Client: The target is translation initiation factor 1A from Nanoarchaeales, possibly a single domain of it, and the binder is a nanobody.

Target: MKLKIVTVKIGDERVELAIPEEDEVIGIVEQALGWAHYRVKCFDGVERICRVPRPRRWTKDKFRFNVAEGNYVLVKPWPNSKDKGDIIYKYDRKQVEALKKLGYLEEEF

Starting design: QVQLQESGGGLVQAGGSLRLSCVASGRISSSTLMVWFRQAPGKERKFVAAIRGEVEAYAESVKGRFTISRDNAKNTVHLQMNSLKPEDTAVYYCHSGRSMTDLDYWGKGTQVTVSS

Co-folded model of the target and the binder:
Amino acid sequence: MKLKIVTVKIGDERVELAIPEEDEVIGIVEQALGWAHYRVKCFDGVERICRVPRPRRWTKDKFRFNVAEGNYVLVKPWPNSKDKGDIIYKYDRKQVEALKKLGYLEEEF
Amino acid sequence: QVQLQESGGGLVQAGGSLRLSCVASGRISSSTLMVWFRQAPGKERKFVAAIRGEVEAYAESVKGRFTISRDNAKNTVHLQMNSLKPEDTAVYYCHSGRSMTDLDYWGKGTQVTVSS
């Protein structure tokens, strides 16, 4: 699984963040369900039950995946289950601002 | 409503430079998102760079080598490509729209070939 990282320049500041591929979607975590599962309102209009996969919980990246309600996340939907997906990236506040400035977010909520 | 035409491609040796242009024939503003993608044969189209207002974004593979800029007086977006590598060989496409999920307009592309 390979993230597409971009560098966004905003004035003198630089922010690195993942952007969605064609089979990925951004969403907002609505509810933690336990056992690293979350209900996510995805911006394609689909509400999904999403998990944080084990490699992302137990590798060098795991310390960045404290997912909580209200977080923006990048979701990879499961190929054979449209209402399920994997959380593959979590956005911090600066990264969300960069997404907004590039027009990645439609503020539908 | 917006028609886009790319130009400036060609054949160049590795380490060389090219400057791509994308001319819009419709109304665009500084709030219009302009994006360069590239597609190598047999591969999916990949993001290269984007500009919206004063905000620029770059793929990791081109960061530090490519620079996107906009000339609003000429309705033109440029992609300055320096330190070119064979891996940069692709057809480069210019897109525009309201957001990355709403890119309504795109050009026919311009070929860039980087030889060893």

How does the binder sit?

Consultant: Every structure and binding outcome here is a computed prediction, not a measurement. Numbering is sequential along each chain.

In the binder's CDR2, Glu56 and Tyr58 pair backbone to backbone with a target strand at Lys9 and Thr7. Binder Val55 and Ala57 rest on a patch formed by target Val8, Ile10, Lys101 and Leu102. In CDR3, Ser99 and Met100 meet target Gly103 and Tyr104. Framework Phe47 covers target Val6 and Ile19, and framework Lys63 forms a salt bridge with target Glu16. This is our reference until a design improves on it.

Client: Binder Glu56 bonds to the backbone of target Lys9. How would binding shift with p.Glu56Leu?

Consultant: It would probably not shift. Leucine keeps that hydrogen bond, which needs no side-chain atoms.

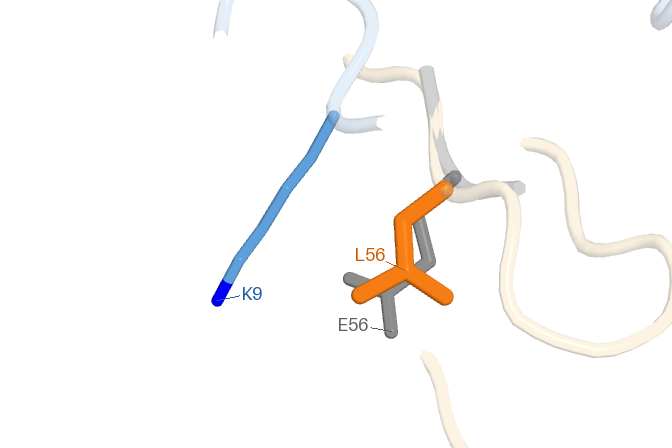
The p.Glu56Leu replacement near target Lys9, with the old side chain gray, the new one orange and the target blue. Each close-up shows one of several predicted models, with close polar atoms joined by dashes; a bond that most other predictions lack is treated as absent in the text.

Client: Binder Thr101 grazes target Glu106. What does p.Thr101Val do to affinity?

Consultant: It is predicted to leave it about the same. Valine only brushes target Gly103 and Glu106, so the threonine hydroxyl seems to contribute little here.

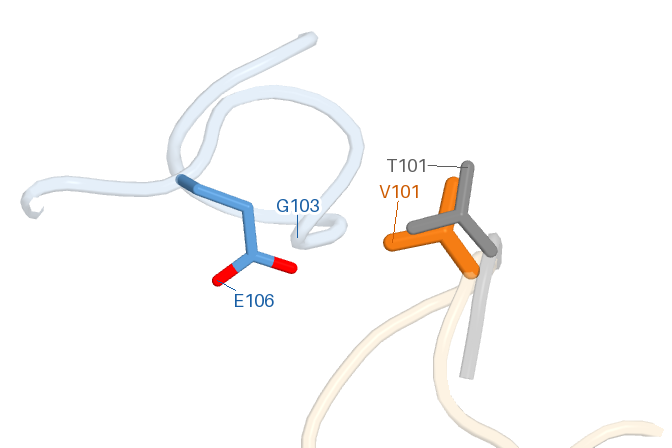
The p.Thr101Val replacement with target Gly103 and Glu106.

Client: Binder Tyr58 pairs with target Thr7. Is binding increased, decreased or unchanged by p.Tyr58Leu?

Consultant: Essentially unchanged, as modelled. The backbone bond survives, suggesting that strand pairing does not need the aromatic ring.

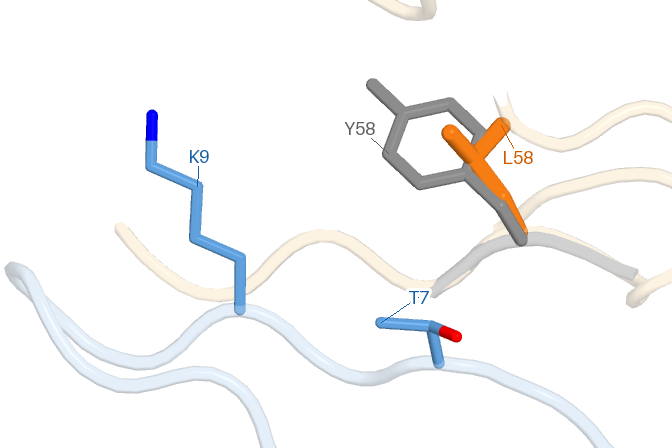
The p.Tyr58Leu replacement with target Thr7 and Lys9.

Client: Binder Arg52 skims target Lys100 through Gly103, Val55 rests on target Ile10, Lys101 and Leu102, and Met100 on target Tyr104. Up, down or flat after p.Arg52Glu + p.Val55Asp + p.Met100Val?

Consultant: Far down, in the prediction, and no reliable pose emerges. Placing two acids by a largely nonpolar patch could be costly, but this design cannot separate the three replacements.

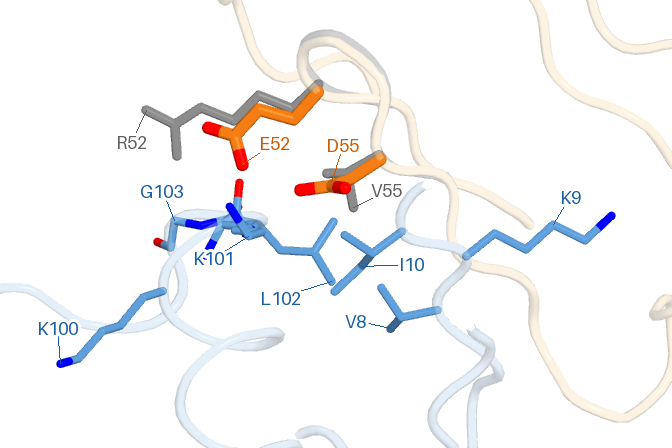
The p.Arg52Glu + p.Val55Asp replacements laid onto the reference pose, with target Val8 to Ile10 and Lys100 to Gly103.

Client: Given binder Arg52's light contact with target Lys100 through Gly103, is binding better with p.Arg52Ile?

Consultant: No, it is expected to be about the same. Isoleucine just reaches target Lys101, while binder Met100 gains packing and a backbone bond with target Leu102. A positive charge at 52 appears dispensable in this setting.

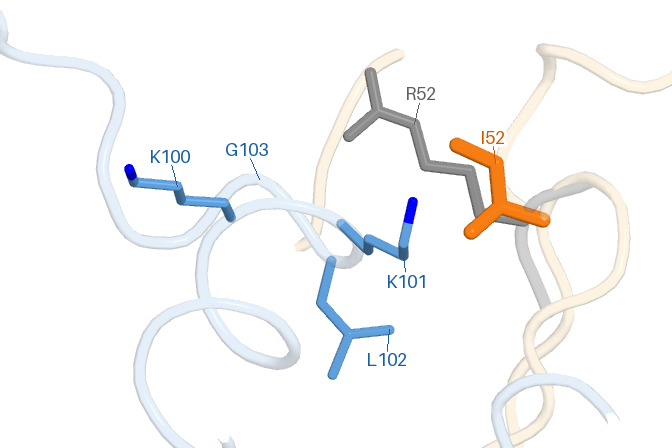
The p.Arg52Ile replacement with target Lys100 to Gly103.

Client: Back at binder Glu56, paired with target Lys9, how would binding shift with p.Glu56Asp?

Consultant: It would likely weaken, and the binder's placement becomes uncertain. Since leucine is tolerated and aspartate keeps the charge, aspartate's poor fit to strand conformations is a plausible cause.

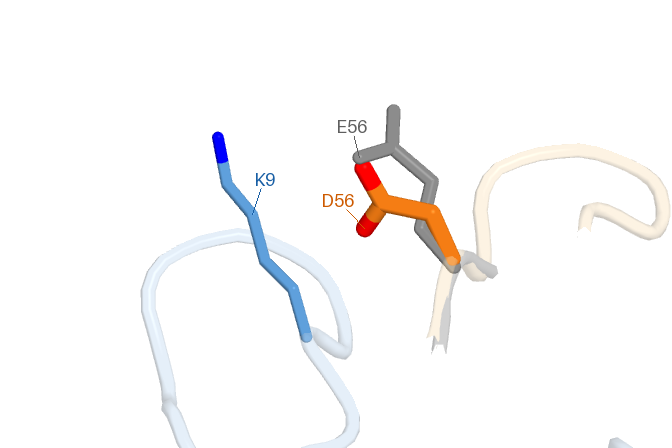
The p.Glu56Asp replacement with target Lys9.

Client: Binder Val55 nestles against target Ile10, Lys101 and Leu102. What does p.Val55Phe do to affinity?

Consultant: It sharply reduces predicted affinity, leaving no dependable pose. The ring is probably too bulky for the space between the target's strand and helix.

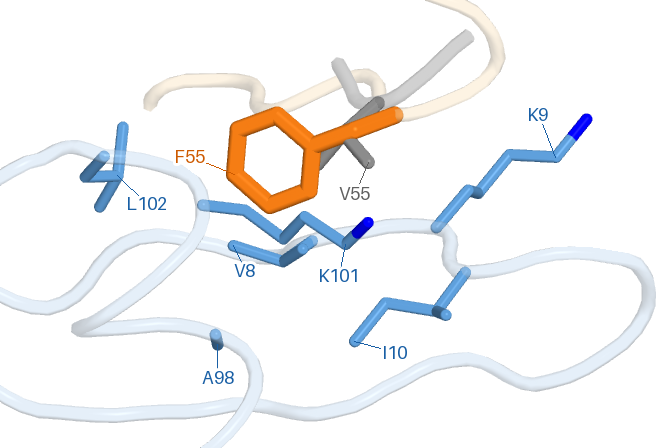
The p.Val55Phe replacement with target Val8, Ile10, Lys101 and Leu102.

Client: How would you classify p.Arg52Glu alone, where the binder's arginine skims target Lys100 through Gly103?

Consultant: Computed binding is greatly decreased, with no settled pose despite the nearby target lysines. As isoleucine is tolerated, losing the positive charge is an unlikely explanation. An acid may sit badly against the backbone carbonyls at the end of the target's helix.

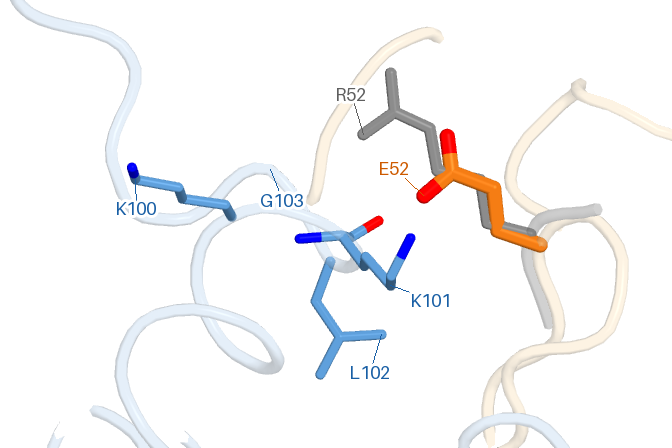
The p.Arg52Glu replacement with target Lys100 to Gly103.

Client: Binder Arg52 borders that helix, Tyr58 pairs with target Thr7, and Ser99 touches target Gly103. Up, down or flat after p.Arg52Ser + p.Tyr58Gln + p.Ser99Tyr?

Consultant: Predicted to be far down, with no trustworthy pose to inspect. Tyrosine might crowd the target loop, or serine might offer too little nonpolar surface, but neither is isolated. The starting design remains the reference.

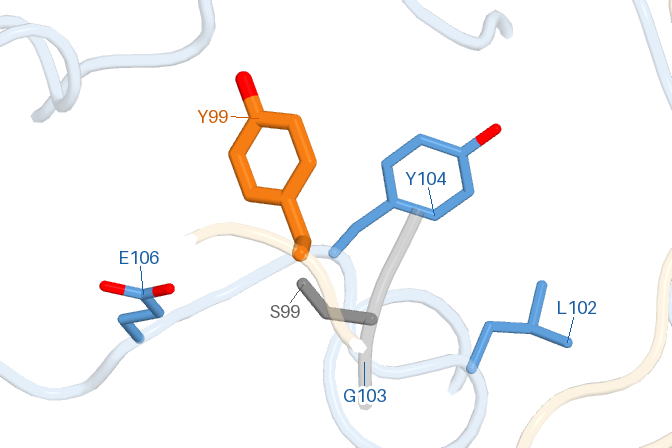
The p.Ser99Tyr replacement laid onto the reference pose, with target Leu102, Gly103, Tyr104 and Glu106.

Client: Binder Ala59 scarcely reaches target Ile5 and Val6. Is binding better with p.Ala59Leu?

Consultant: Yes, better in the prediction. Leucine lies against target Lys4, probably using its extra reach to meet the hydrocarbon part of that residue. This design becomes the reference.

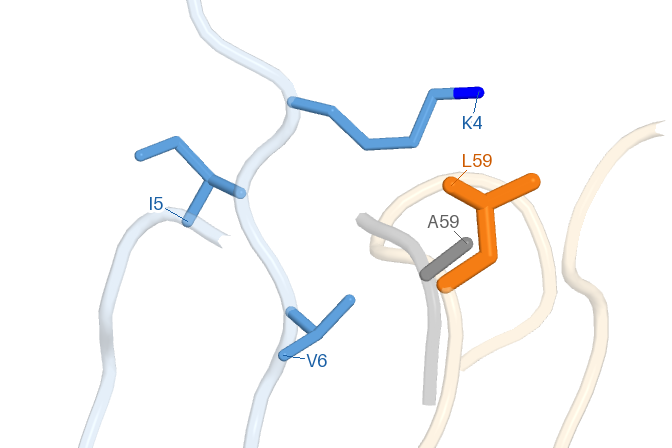
The p.Ala59Leu replacement with target Lys4, Ile5 and Val6.

Client: Binder Leu59 now meets target Lys4. Binder Ser99 touches target Gly103 and hydrogen-bonds to Glu106, and binder Thr101 grazes both. How would binding shift with p.Leu59Ile + p.Ser99Asp + p.Thr101Glu?

Consultant: It would likely weaken. In the binder, Ile59 only skims the target strand, Asp99 keeps the Gly103 contact but loses the hydrogen bond, and Glu101 finds no steady partner, though Met100 gains contact with Gly103. Looser packing and repulsion from target Glu106 could both contribute.

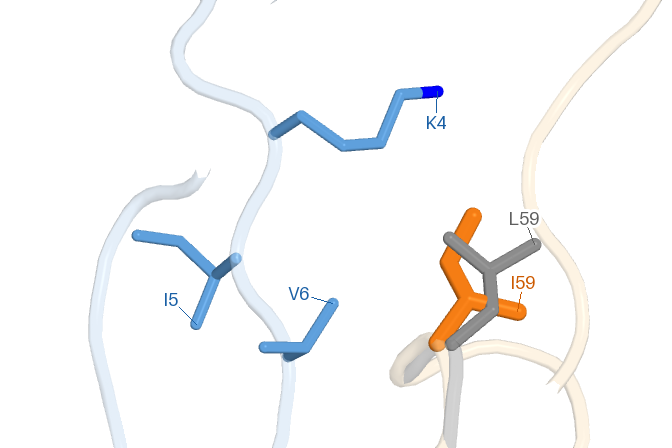
The p.Leu59Ile replacement with target Lys4, Ile5 and Val6.

Client: With binder Ser99 contacting target Gly103 and Glu106, what does p.Ser99Asn do to affinity?

Consultant: It leaves modelled affinity about where it is. Asparagine stays against Gly103, joined by binder Met100, while the bond to Glu106 disappears. That bond may be worth little.

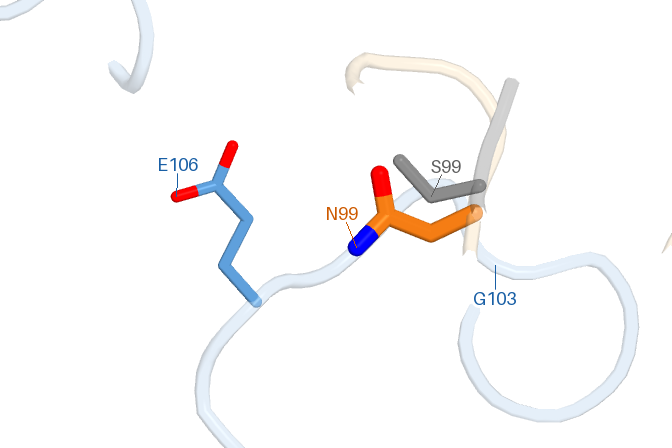
The p.Ser99Asn replacement with target Gly103 and Glu106.

Client: Binder Leu33, in CDR1, lightly touches target Leu102. Is binding increased, decreased or unchanged by p.Leu33Glu?

Consultant: Greatly decreased, by prediction, with no clear placement of the binder. So faint a contact does not explain the drop, though a charge beside the nonpolar patch may be poorly tolerated.

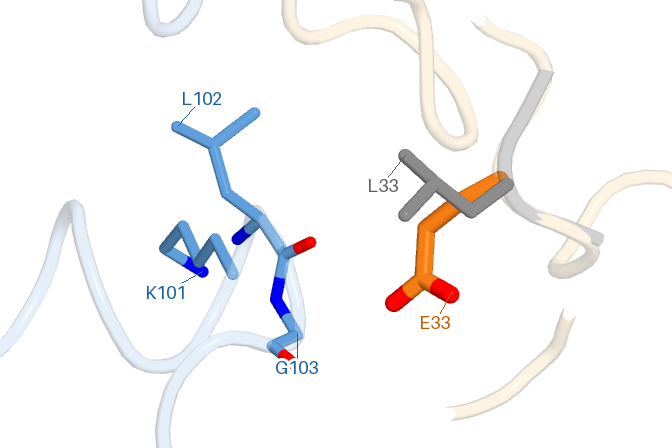
The p.Leu33Glu replacement laid onto the reference pose, with target Lys101, Leu102 and Gly103.

Client: Binder Val55 sits against target Ile10 and Lys101 in this reference. Up, down or flat after p.Val55Tyr?

Consultant: Far down, as computed, and the pose is unresolved. This echoes phenylalanine and supports the idea that the site has no room for a ring.

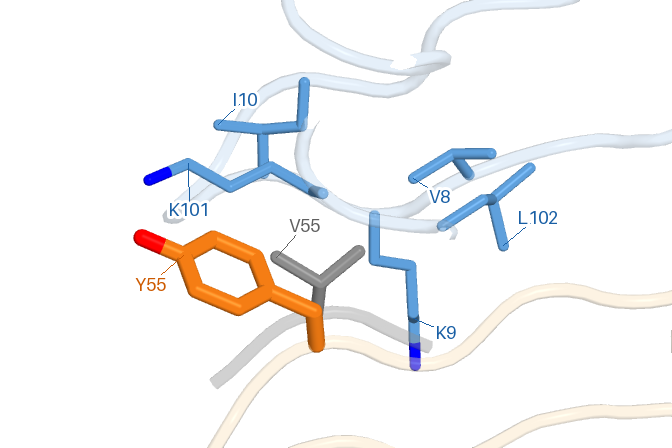
The p.Val55Tyr replacement with target Val8, Ile10, Lys101 and Leu102.

Client: Binder Ser99 still contacts target Gly103 and Glu106. Is binding better with p.Ser99Gly?

Consultant: Yes, it is predicted to be better. Glycine itself hardly touches the target, but binder Met100 gains packing and a backbone bond with target Leu102, and binder Thr101 bonds to the backbone of target Gly103. Binder Val55 loses its contact with target Ile10. Glycine's small size and flexibility probably let CDR3 settle closer. The reference now carries p.Ala59Leu + p.Ser99Gly.

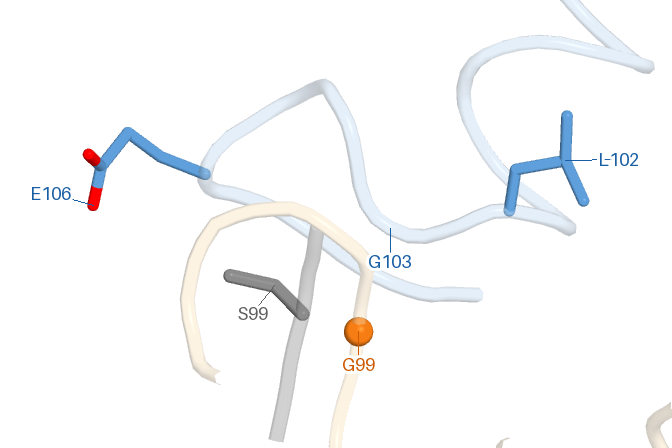
The p.Ser99Gly replacement with target Leu102, Gly103 and Glu106.

Client: Binder Met100 now makes backbone bonds with target Leu102 and Gly103 and lies against Leu102 and Tyr104. How would binding shift with p.Met100Phe?

Consultant: It would likely weaken. Phenylalanine meets target Pro20 and Tyr104, but those backbone bonds vanish. Binder Thr101 also loses target Gly103 and Tyr104, and binder Glu60 loses a hydrogen bond to target Thr7. The rigid ring seems to displace CDR3, at a cost that added packing by binder Arg52 and Val55 does not repay.

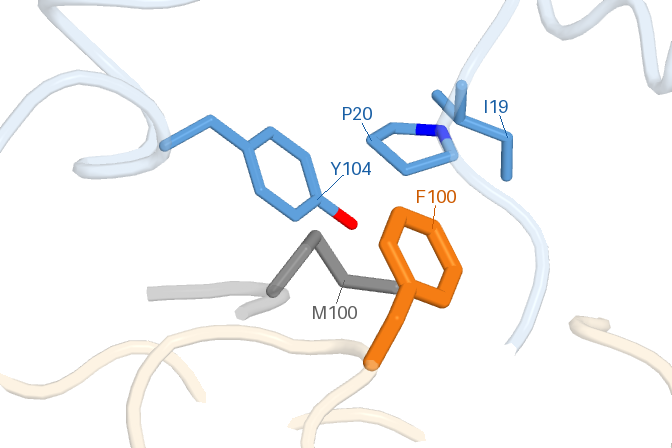
The p.Met100Phe replacement, with the earlier binder laid onto the new pose, beside target Ile19, Pro20 and Tyr104.

Client: In the reference, binder Arg52 hydrogen-bonds to the backbone of target Lys101. What does p.Arg52Gln do to affinity?

Consultant: It is expected to reduce it greatly, and no convincing pose remains. Glutamine may be too short for that bond, yet isoleucine is tolerated without it in the starting design. Perhaps the site accepts either arginine's reach or a nonpolar side chain, and glutamine offers neither.

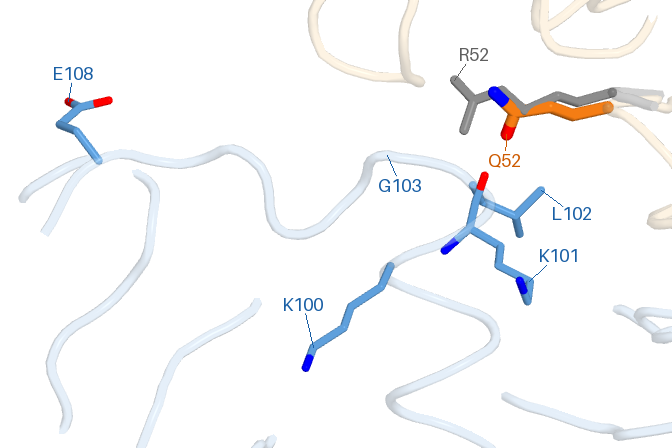
The p.Arg52Gln replacement with target Lys100 to Gly103 and Glu108.

Client: Binder Leu33 grazes target Leu102, binder Thr101 bonds to target Gly103 and touches Tyr104, and binder Asp102 has no steady partner. How would you classify p.Leu33Val + p.Thr101Ala + p.Asp102Asn?

Consultant: Predicted binding is increased, and all three are carried forward. Binder Val33 makes no lasting contact, Ala101 pairs backbone to backbone with target Gly103 while staying on Tyr104, and Asn102 brushes target Glu106. Binder Arg52 gains a bond to the backbone of target Lys100, and both it and Val55 settle against target Leu102. Smaller side chains and one less acid near Glu106 may allow a closer fit, but no single replacement can be credited.

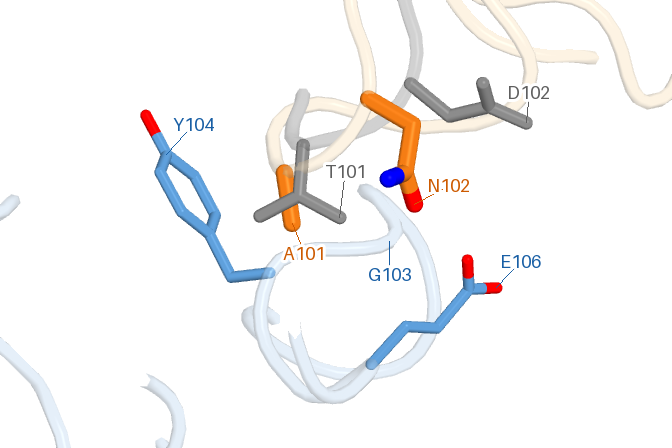
The p.Thr101Ala + p.Asp102Asn replacements with target Gly103, Tyr104 and Glu106.

Client: Which design comes out best overall?

Consultant: The one with p.Leu33Val + p.Ala59Leu + p.Ser99Gly + p.Thr101Ala + p.Asp102Asn. It is predicted to bind far better than the start, with a confidently modelled interface.

Final design: QVQLQESGGGLVQAGGSLRLSCVASGRISSSTVMVWFRQAPGKERKFVAAIRGEVEAYLESVKGRFTISRDNAKNTVHLQMNSLKPEDTAVYYCHSGRGMANLDYWGKGTQVTVSS

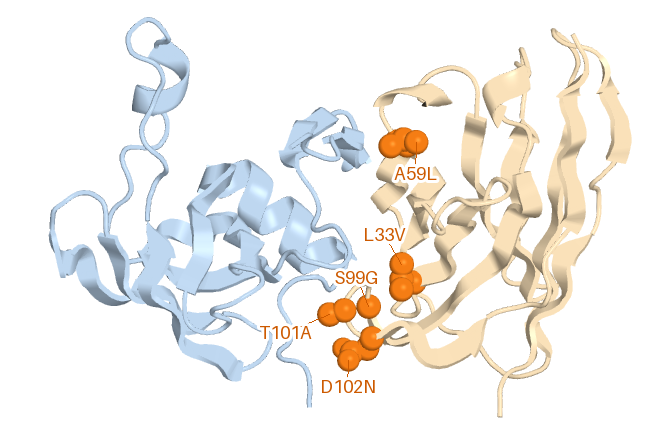
The whole final complex, with the target pale blue, the binder pale orange and side chains that differ from the start as orange spheres.

Client: What does this target want from a binder?

Consultant: The predictions favor backbone pairing in two places: binder positions 56, 58 and 60 along target Lys9, Thr7 and Ile5, and binder positions 100 and 101 against target Leu102 and Gly103. In the first, leucine is tolerated at 56 or 58, and leucine at 59 adds packing on target Lys4. The second does best with glycine at 99 and flexible methionine at 100. Binder Val33, Ala101 and Asn102 are favored as a group.

Between these regions, the predictions favor compact valine at binder position 55 and arginine at 52, with isoleucine a possible alternative there. Binder Phe47 and Lys63 keep their nonpolar contacts and salt bridge, though no replacement tests them.

They disfavor aromatic rings at binder position 55, phenylalanine at 100, aspartate at 56, glutamate at 33, and glutamate or glutamine at 52. Added acids near target Glu106 also look unfavorable, although that evidence comes only from combined replacements.